# A nanobody against a Nitrospira hemerythrin-like protein

The target is a hemerythrin-like domain-containing protein from Nitrospira.

Target sequence: MAGLIQELKEHHVHLLSILQLAKLNGFATLETRELLRSARTTLLDHLRKEDLELYPVLRTAAAKNPAVKGTLDTFAADMADTSNLAIAFFKKCDQGGTDHDLSKEFGLLIAKLRSRIRREEELLYPLFEQLTAKPAA

Starting nanobody, numbered sequentially: QVQLVESGGGLVQAGGSLRLSCTASGRPFRINAVAWFRQAPGKEREFLATVFGYNDQTYYMDSVKGRFTISRDKGKNTVYLQMDSLKPEDTAVYYCTALVGLDAENAYWGQGTQVTVSS

Backbone model:
């Protein structure tokens, strides 16, 4: 059975795969709207799972550990911005636009998503696993 | 360096069936998704179906839903496209593509296989 962090990492790969297929299919097509709806659903489910299962543990630890608080504050400042940018992009694709303009915005979004995903997987998720591991005694 | 080879194309009468194969070779990588596209002469490339590594989730365009089935054989690094109830308008070159790694800008493409549906 996969743990929380492995599931969250699988969401990252799935989201990026959907977005890449949308680019390959072309952002201005009706067919791409269905694909982007799946990407939006994947993102929203991912964020809900983090809010319910990841961040309560991190916030509890941050209350008593300045190093954890520092790490969490850095991610909190960036998280809403990147997530909102992704959701706005999905809405713009669903509402239409030229493929050229959407392709430029896609490039920026992907760079931001990859950067955030790497930071989560390299810094935030290992911290969660460290905090939830059983003590050696 | 993933290499993709499509096979299974050919000539078939309307109402018939074909099974296309897309086999990946090269260095072992986690393939995040495999998708099928087609391109008929004078038309733009059309996405058809995909299977994602995440839970083997599949997605189909409405134009082929119910007639085409995508499936994966992990043991053979092969993805299949079963095409049933073929119509002359399904005539095209069929391509598979593989998405690997976390770099969403990288996709690998096969060389394509011709499917011709006669009436």
């Amino acid at each position: 059975m996969a743990g929380l962090i492995q599931e969250l990492k699988e969401h990252h790969v799935h989201l990026l795969s959907i977005l890449q297929l949308a680019k390959l299919n072309g952002f201005a097509t009706l067919e791409t709207r269905e694909l982007l709806r799946s990407a939006r659903t994947t993102l929203l489910d991912h964020l809900r799972k983090e809010d319910l299962e990841l961040y309560p543990v991190l916030r509890t630890a941050a209350a008593k550990n300045p190093a954890v608080k520092g790490t969490l504050d850095t991610f909190a400042a960036d998280m809403a911005d990147t997530s909102n940018l992704a959701i706005a992009f999905f809405k713009k694709c669903d509402q239409g636009g030229t493929d050229h303009d959407l392709s430029k915005e896609f490039g920026l979004l992907i760079a931001k998503l990859r950067s955030r995903i790497r930071r989560e997987e390299e810094l935030l998720y290992p911290l969660f696993e460290q905090l939830t591991a059983k003590p050696a005694a | 360096q993933v290499q993709l080879v499509e096979s299974g194309g050919g000539l078939v009468q309307a109402g018939g069936s074909l099974r296309l194969s897309c086999t990946a070779s090269g260095r072992p990588f986690r393939i995040n998704a495999v998708a099928w596209f087609r391109q008929a002469p004078g038309k733009e490339r059309e996405f058809l179906a995909t299977v994602f590594g995440y839970n083997d989730q599949t997605y189909y365009m409405d134009s082929v839903k119910g007639r085409f089935t995508i499936s994966r054989d992990k043991g053979k690094n092969t993805v299949y496209l079963q095409m049933d109830s073929l119509k002359p308008e399904d005539t095209a070159v069929y391509y598979c593509t593989a998405l690997v790694g976390l770099d969403a800008e990288n996709a690998y493409w096969g060389q394509g296989t011709q499917v011709t549906v006669s009436s």

All structures and effects described here are predictions, and none rests on a binding measurement.

## CDR3 and the flank of CDR2

L99V, in CDR3, leaves predicted binding essentially unchanged. Valine reaches the same target residues as leucine, S17, Q20 and L21, so a shorter branched side chain seems sufficient here. The starting nanobody remains the parent sequence.

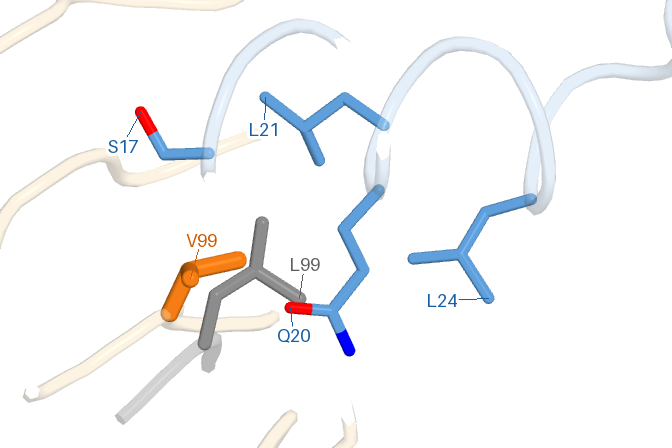
L99V near target S17, Q20, L21 and L24, with the old side chain gray, the new one orange and target residues blue. Each close-up shows one of several predicted models, with close polar atoms joined by dashes; the description keeps to bonds found in a majority of the models.

Y59A+T97S, in CDR2 and CDR3, is strongly disfavored by the calculation. Binder Y59 lies against target E34 and L35, while T97 has no lasting contact. No reliable pose emerges after the change. Losing the aromatic ring is the likelier cause, although the replacements are not separated.

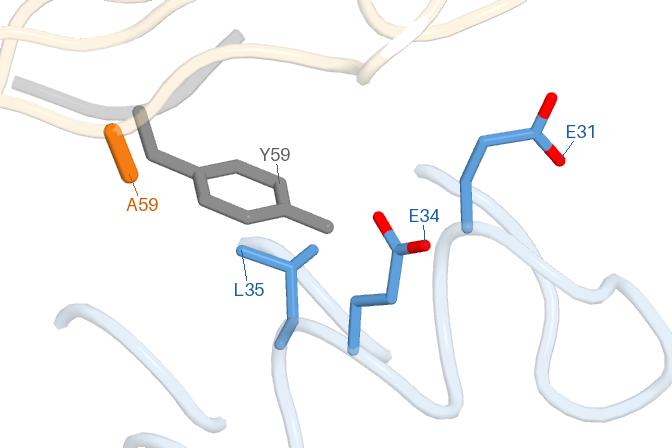
Y59A beside target E31, E34 and L35.

L102P+A104I, both in CDR3, gives a better predicted binder. Proline gives up leucine's contact with target V13. Isoleucine trades alanine's backbone hydrogen bond to target Q20 for packing against V13 and L16, and framework F37 gains target N25. Covering that hydrophobic patch may help, as may a stiffer loop. The pair enters the parent sequence.

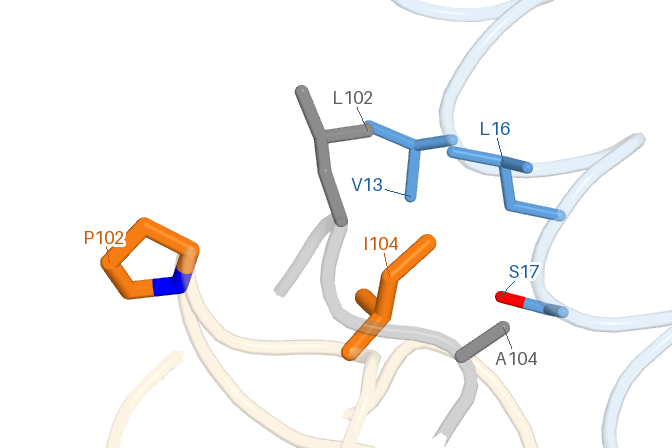
A104I and L102P near target V13, L16 and S17, with the old binder laid onto the new pose.

E105Y, also in CDR3, is expected to have little effect on affinity. Glutamate forms a salt bridge with target R114; tyrosine still touches that arginine, hydrogen bonds to it and adds a backbone hydrogen bond to target Q20. The exchange looks even, and E105 stays.

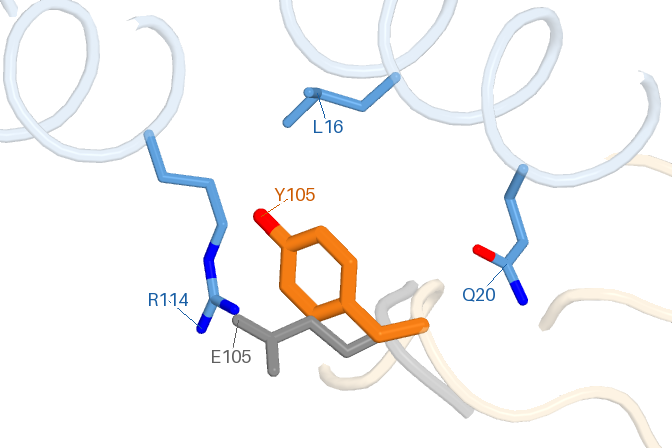
E105Y among target L16, Q20 and R114.

## CDR1 and the contacts around target L21

F29S+V34T, in CDR1, is predicted to boost binding greatly. Neither position touches the target steadily before or after. Elsewhere, framework F37 and F47 gain target L21, and F47 also gains L35, while binder F52 loses L21 and Y54 loses its packing and hydrogen bond with target H11. The effect is presumably indirect, through how the nanobody seats itself. Both replacements are carried forward.

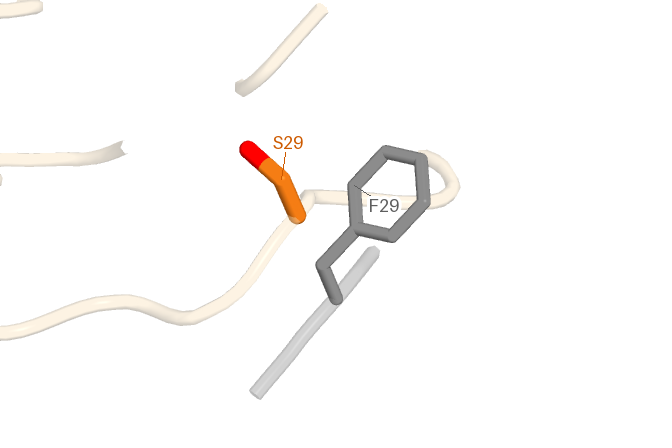
F29S with the old binder laid onto the new pose and no target residue close enough to draw.

With T50E+E105Y, in CDR2 and CDR3, the design is a much poorer predicted binder. Glutamate takes threonine's place against target L21. Y105 leaves target R114 for I110 and a backbone hydrogen bond to Q20, and binder I104 loses its backbone bond to R114. Because E105Y was neutral in an earlier parent sequence, I suspect the charge placed against leucine.

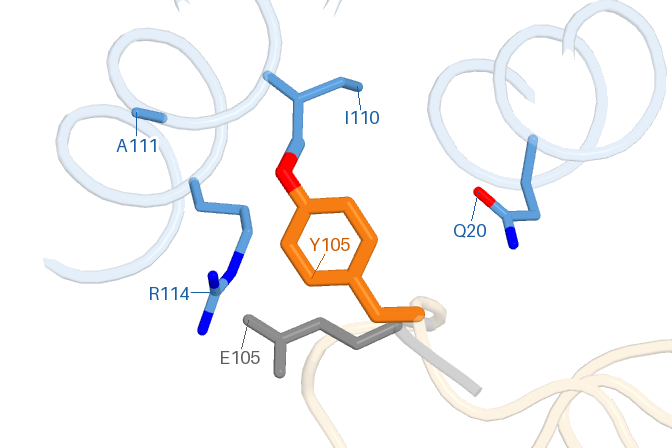
E105Y near target Q20, I110, A111 and R114.

The calculation heavily disfavors F52Y+L99W, in CDR2 and CDR3. In the parent sequence, F52 covers target H14, S17 and I18, and L99 covers S17, Q20 and L21. The new design has no dependable pose. Tryptophan may be too bulky against this helix, but both side chains grow at once.

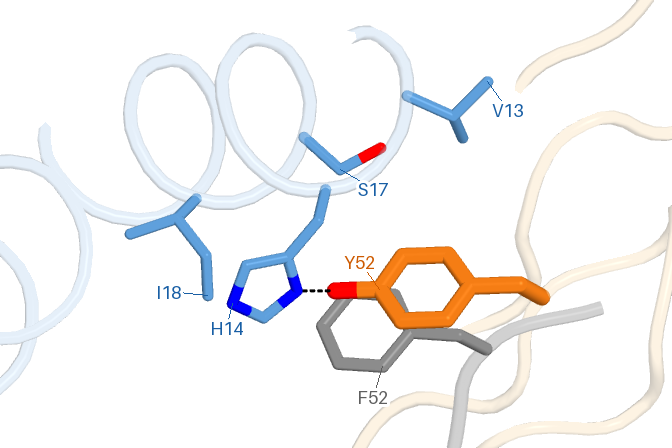
F52Y beside target V13, H14, S17 and I18.

## CDR2 and the neighboring loops

Y54V+A107L, in CDR2 and CDR3, is expected to reduce affinity sharply. Valine retains tyrosine's partners, target E10 and V13, and leucine presses on target L24, which alanine only grazes. Framework F37 loses target N25, but these contacts hardly explain so large a drop.

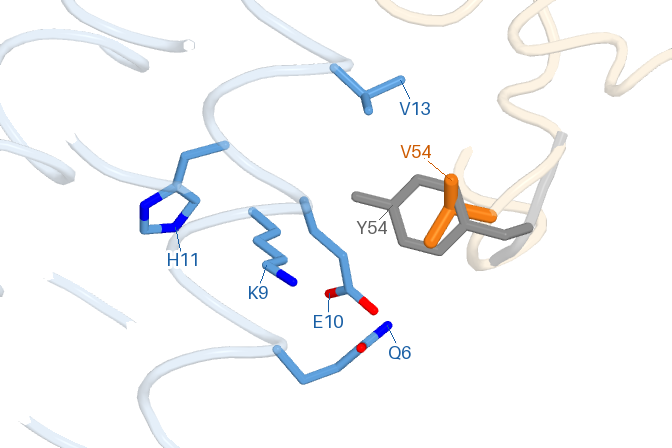
Y54V near target Q6, K9, E10, H11 and V13.

Y59D, in CDR2, is predicted to diminish binding. Tyrosine now spans target I18, L35 and S38, whereas aspartate just brushes S38. A short acid cannot cover the two hydrophobic residues, and nearby target E34 may repel it. Lost ring packing would also fit the earlier design containing Y59A.

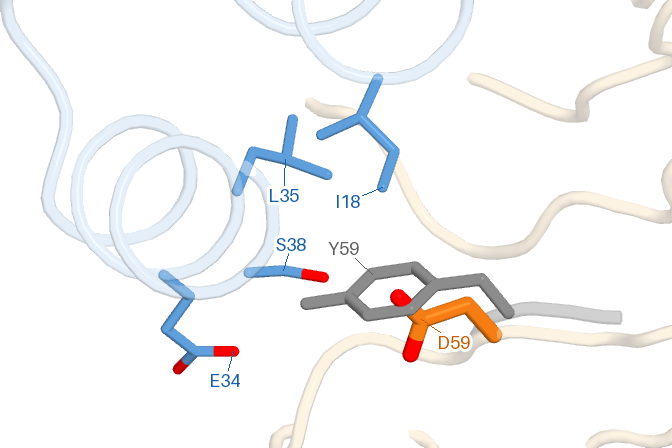
Y59D among target I18, E34, L35 and S38.

A35L+L99V, in CDR1 and CDR3, yields a far poorer predicted binder. Binder A35 only skims target L21, beside L99's patch of S17, Q20 and L21, and the altered nanobody finds no convincing pose. L99V alone was tolerated in the starting sequence, which suggests crowding by leucine at binder position 35.

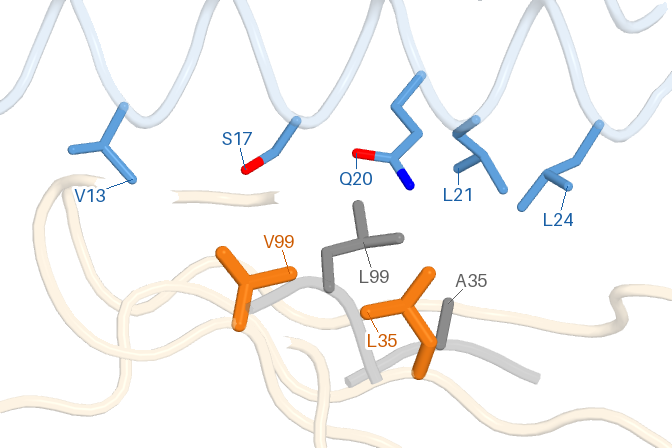
L99V and A35L near target V13, S17, Q20, L21 and L24.

F52K+Q57I, both in CDR2, is disfavored by the calculation. Lysine touches and hydrogen bonds to target H14 but abandons phenylalanine's contacts with S17 and I18. Isoleucine loses glutamine's marginal contact with H14. One polar bond probably cannot repay the lost ring packing, though neither replacement is isolated.

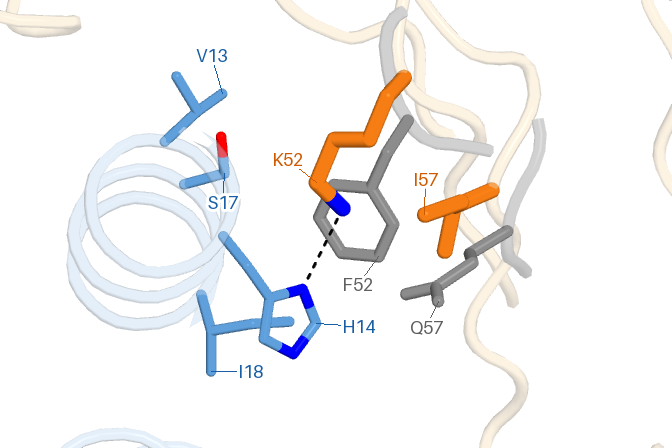
F52K and Q57I near target V13, H14, S17 and I18.

## The loops over target V13 and S17

A large reduction in affinity is expected for A33V+L99D, in CDR1 and CDR3. Binder A33 sits at the edge of contact with target S17, and L99 rests on S17, Q20 and L21. The design has no trustworthy pose. Burying aspartate beside target L21 could be responsible, as could valine's extra bulk.

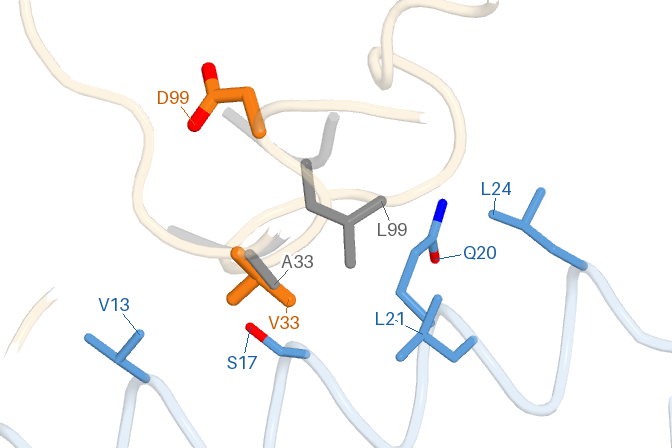
L99D and A33V near target V13, S17, Q20, L21 and L24, with the variant laid onto the earlier pose.

N32G+P102N, in CDR1 and CDR3, is neither favored nor disfavored by the calculation. Glycine loosens asparagine's contact with target V13, while N102 makes a backbone hydrogen bond to target R114 that proline lacks. The pose shifts: binder R30 gains target V13 and a salt bridge to E121, and F52 gains target L35, but framework contacts with target L24 and N25 are lost. These changes apparently cancel, and the parent sequence stands.

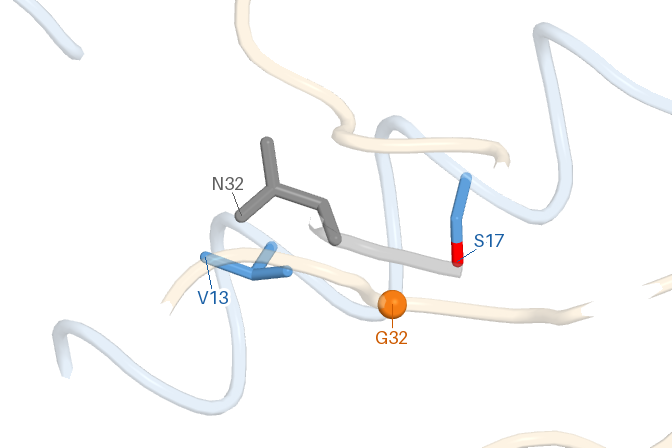
N32G beside target V13 and S17.

A33L, in CDR1, is predicted to diminish binding severely. Alanine scarcely touches target S17, yet leucine leaves no credible pose. Together with the design containing A33V, this suggests a space too tight for larger side chains: a light contact need not mean spare room.

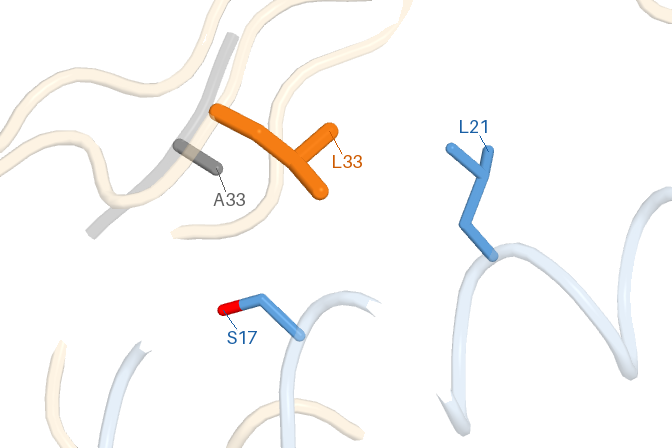
A33L near target S17 and L21.

## CDR2 near target H14, CDR3 near target Q20

Q57R+I104P, in CDR2 and CDR3, makes little difference to predicted binding. Arginine drops glutamine's faint contact with target H14. Isoleucine lies on target V13, L16 and S17, with a backbone hydrogen bond to R114; proline instead meets Q20 and I110, with a backbone bond to Q20. Binder D103 swaps its own backbone bond to R114 for a salt bridge. CDR3 seems to have a comparable second arrangement, which is not adopted.

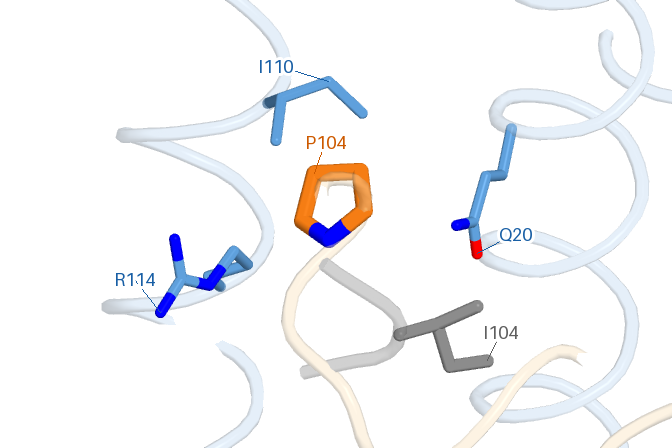
I104P near target Q20, I110 and R114, with the old binder laid onto the new pose.

F52Y on its own, in CDR2, makes a poorer predicted binder. Tyrosine keeps target H14 and S17 and adds a hydrogen bond to H14, but loses I18. Lysine made a similar trade, so hydrophobic contact with I18 appears worth more than that bond.

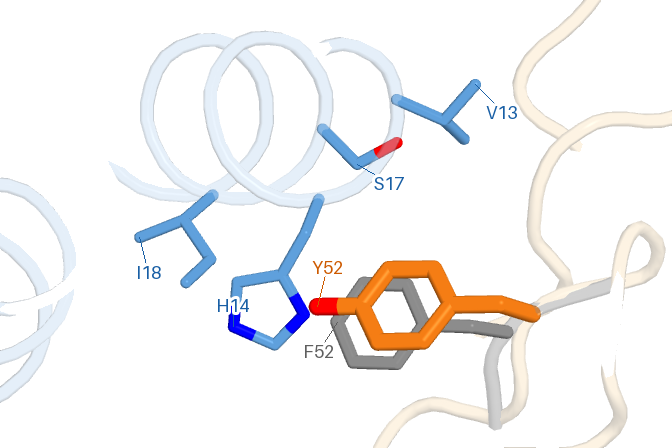
F52Y against target V13, H14, S17 and I18.

F52Y+I104L, in CDR2 and CDR3, is expected to reduce affinity substantially. Tyrosine again bonds to target H14 and loses I18. Leucine keeps target V13, L16 and S17 but lacks the backbone bond to R114, while binder N32 leaves V13 and N55 gains target E10. The drop exceeds that of F52Y alone, implicating leucine in this setting. Proline lost the same bond without an overall penalty, though it gained other contacts.

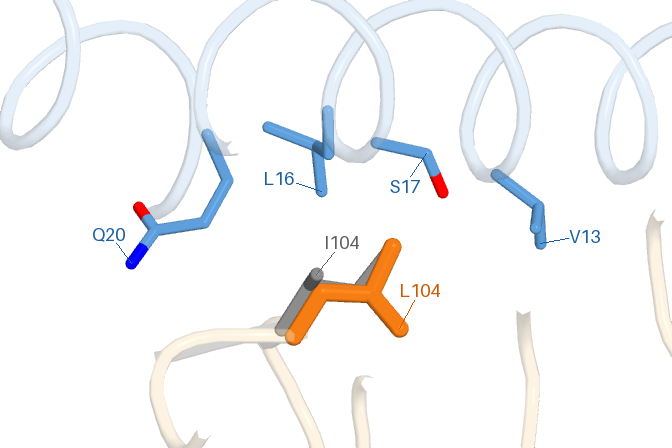
I104L near target V13, L16, S17 and Q20.

N106Y, in CDR3, is predicted to boost binding. Asparagine has no persistent target contact, tyrosine only brushes target Q20, and framework R45 loses a hydrogen bond to the backbone of target L24. The contacts do not account for the gain. The replacement is kept.

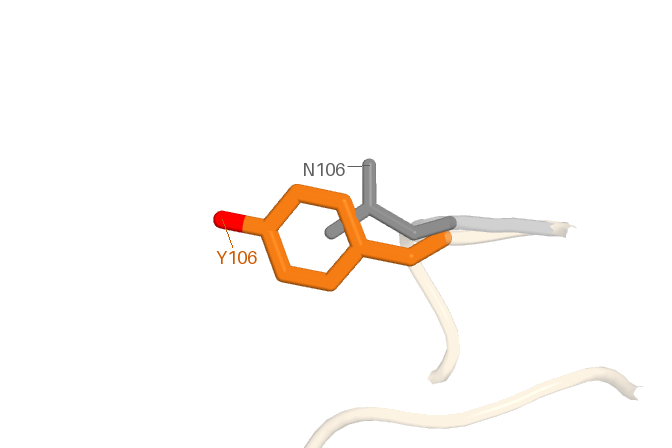
N106Y, with no target residue near enough to draw.

## What the target asks of a binder

The best design carries F29S+V34T+L102P+A104I+N106Y and is a far better predicted binder than the start, with a confidently modelled interface.

Its sequence: QVQLVESGGGLVQAGGSLRLSCTASGRPSRINATAWFRQAPGKEREFLATVFGYNDQTYYMDSVKGRFTISRDKGKNTVYLQMDSLKPEDTAVYYCTALVGPDIEYAYWGQGTQVTVSS

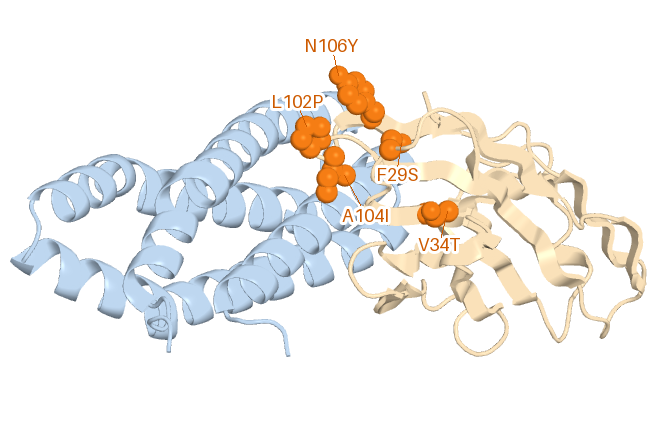
The whole final complex, with the target pale blue, the binder pale orange and side chains differing from the start as orange spheres.

The predictions favor largely nonpolar coverage of the target's helices. Binder F52 covers target H14, S17 and I18, and Y59 covers I18, L35 and S38; both positions appear to need their aromatic ring, without a hydroxyl at 52. Binder position 99 suits a modest aliphatic side chain over target S17, Q20 and L21, and I104 covers target V13 and L16 while its backbone bonds to R114. Framework F37, F47 and W109, never varied here, cover the region around target L21, L24 and N25.

The calculation also favors S29 with T34, and Y106, despite little direct contact. It argues against enlarging binder A33, putting aspartate at 59, or trading F52's packing for a hydrogen bond. Less certainly, because the evidence comes from paired replacements, it discourages extra bulk at binder positions 35 and 99, acids at 50 and 99 beside target L21, and leucine at 104.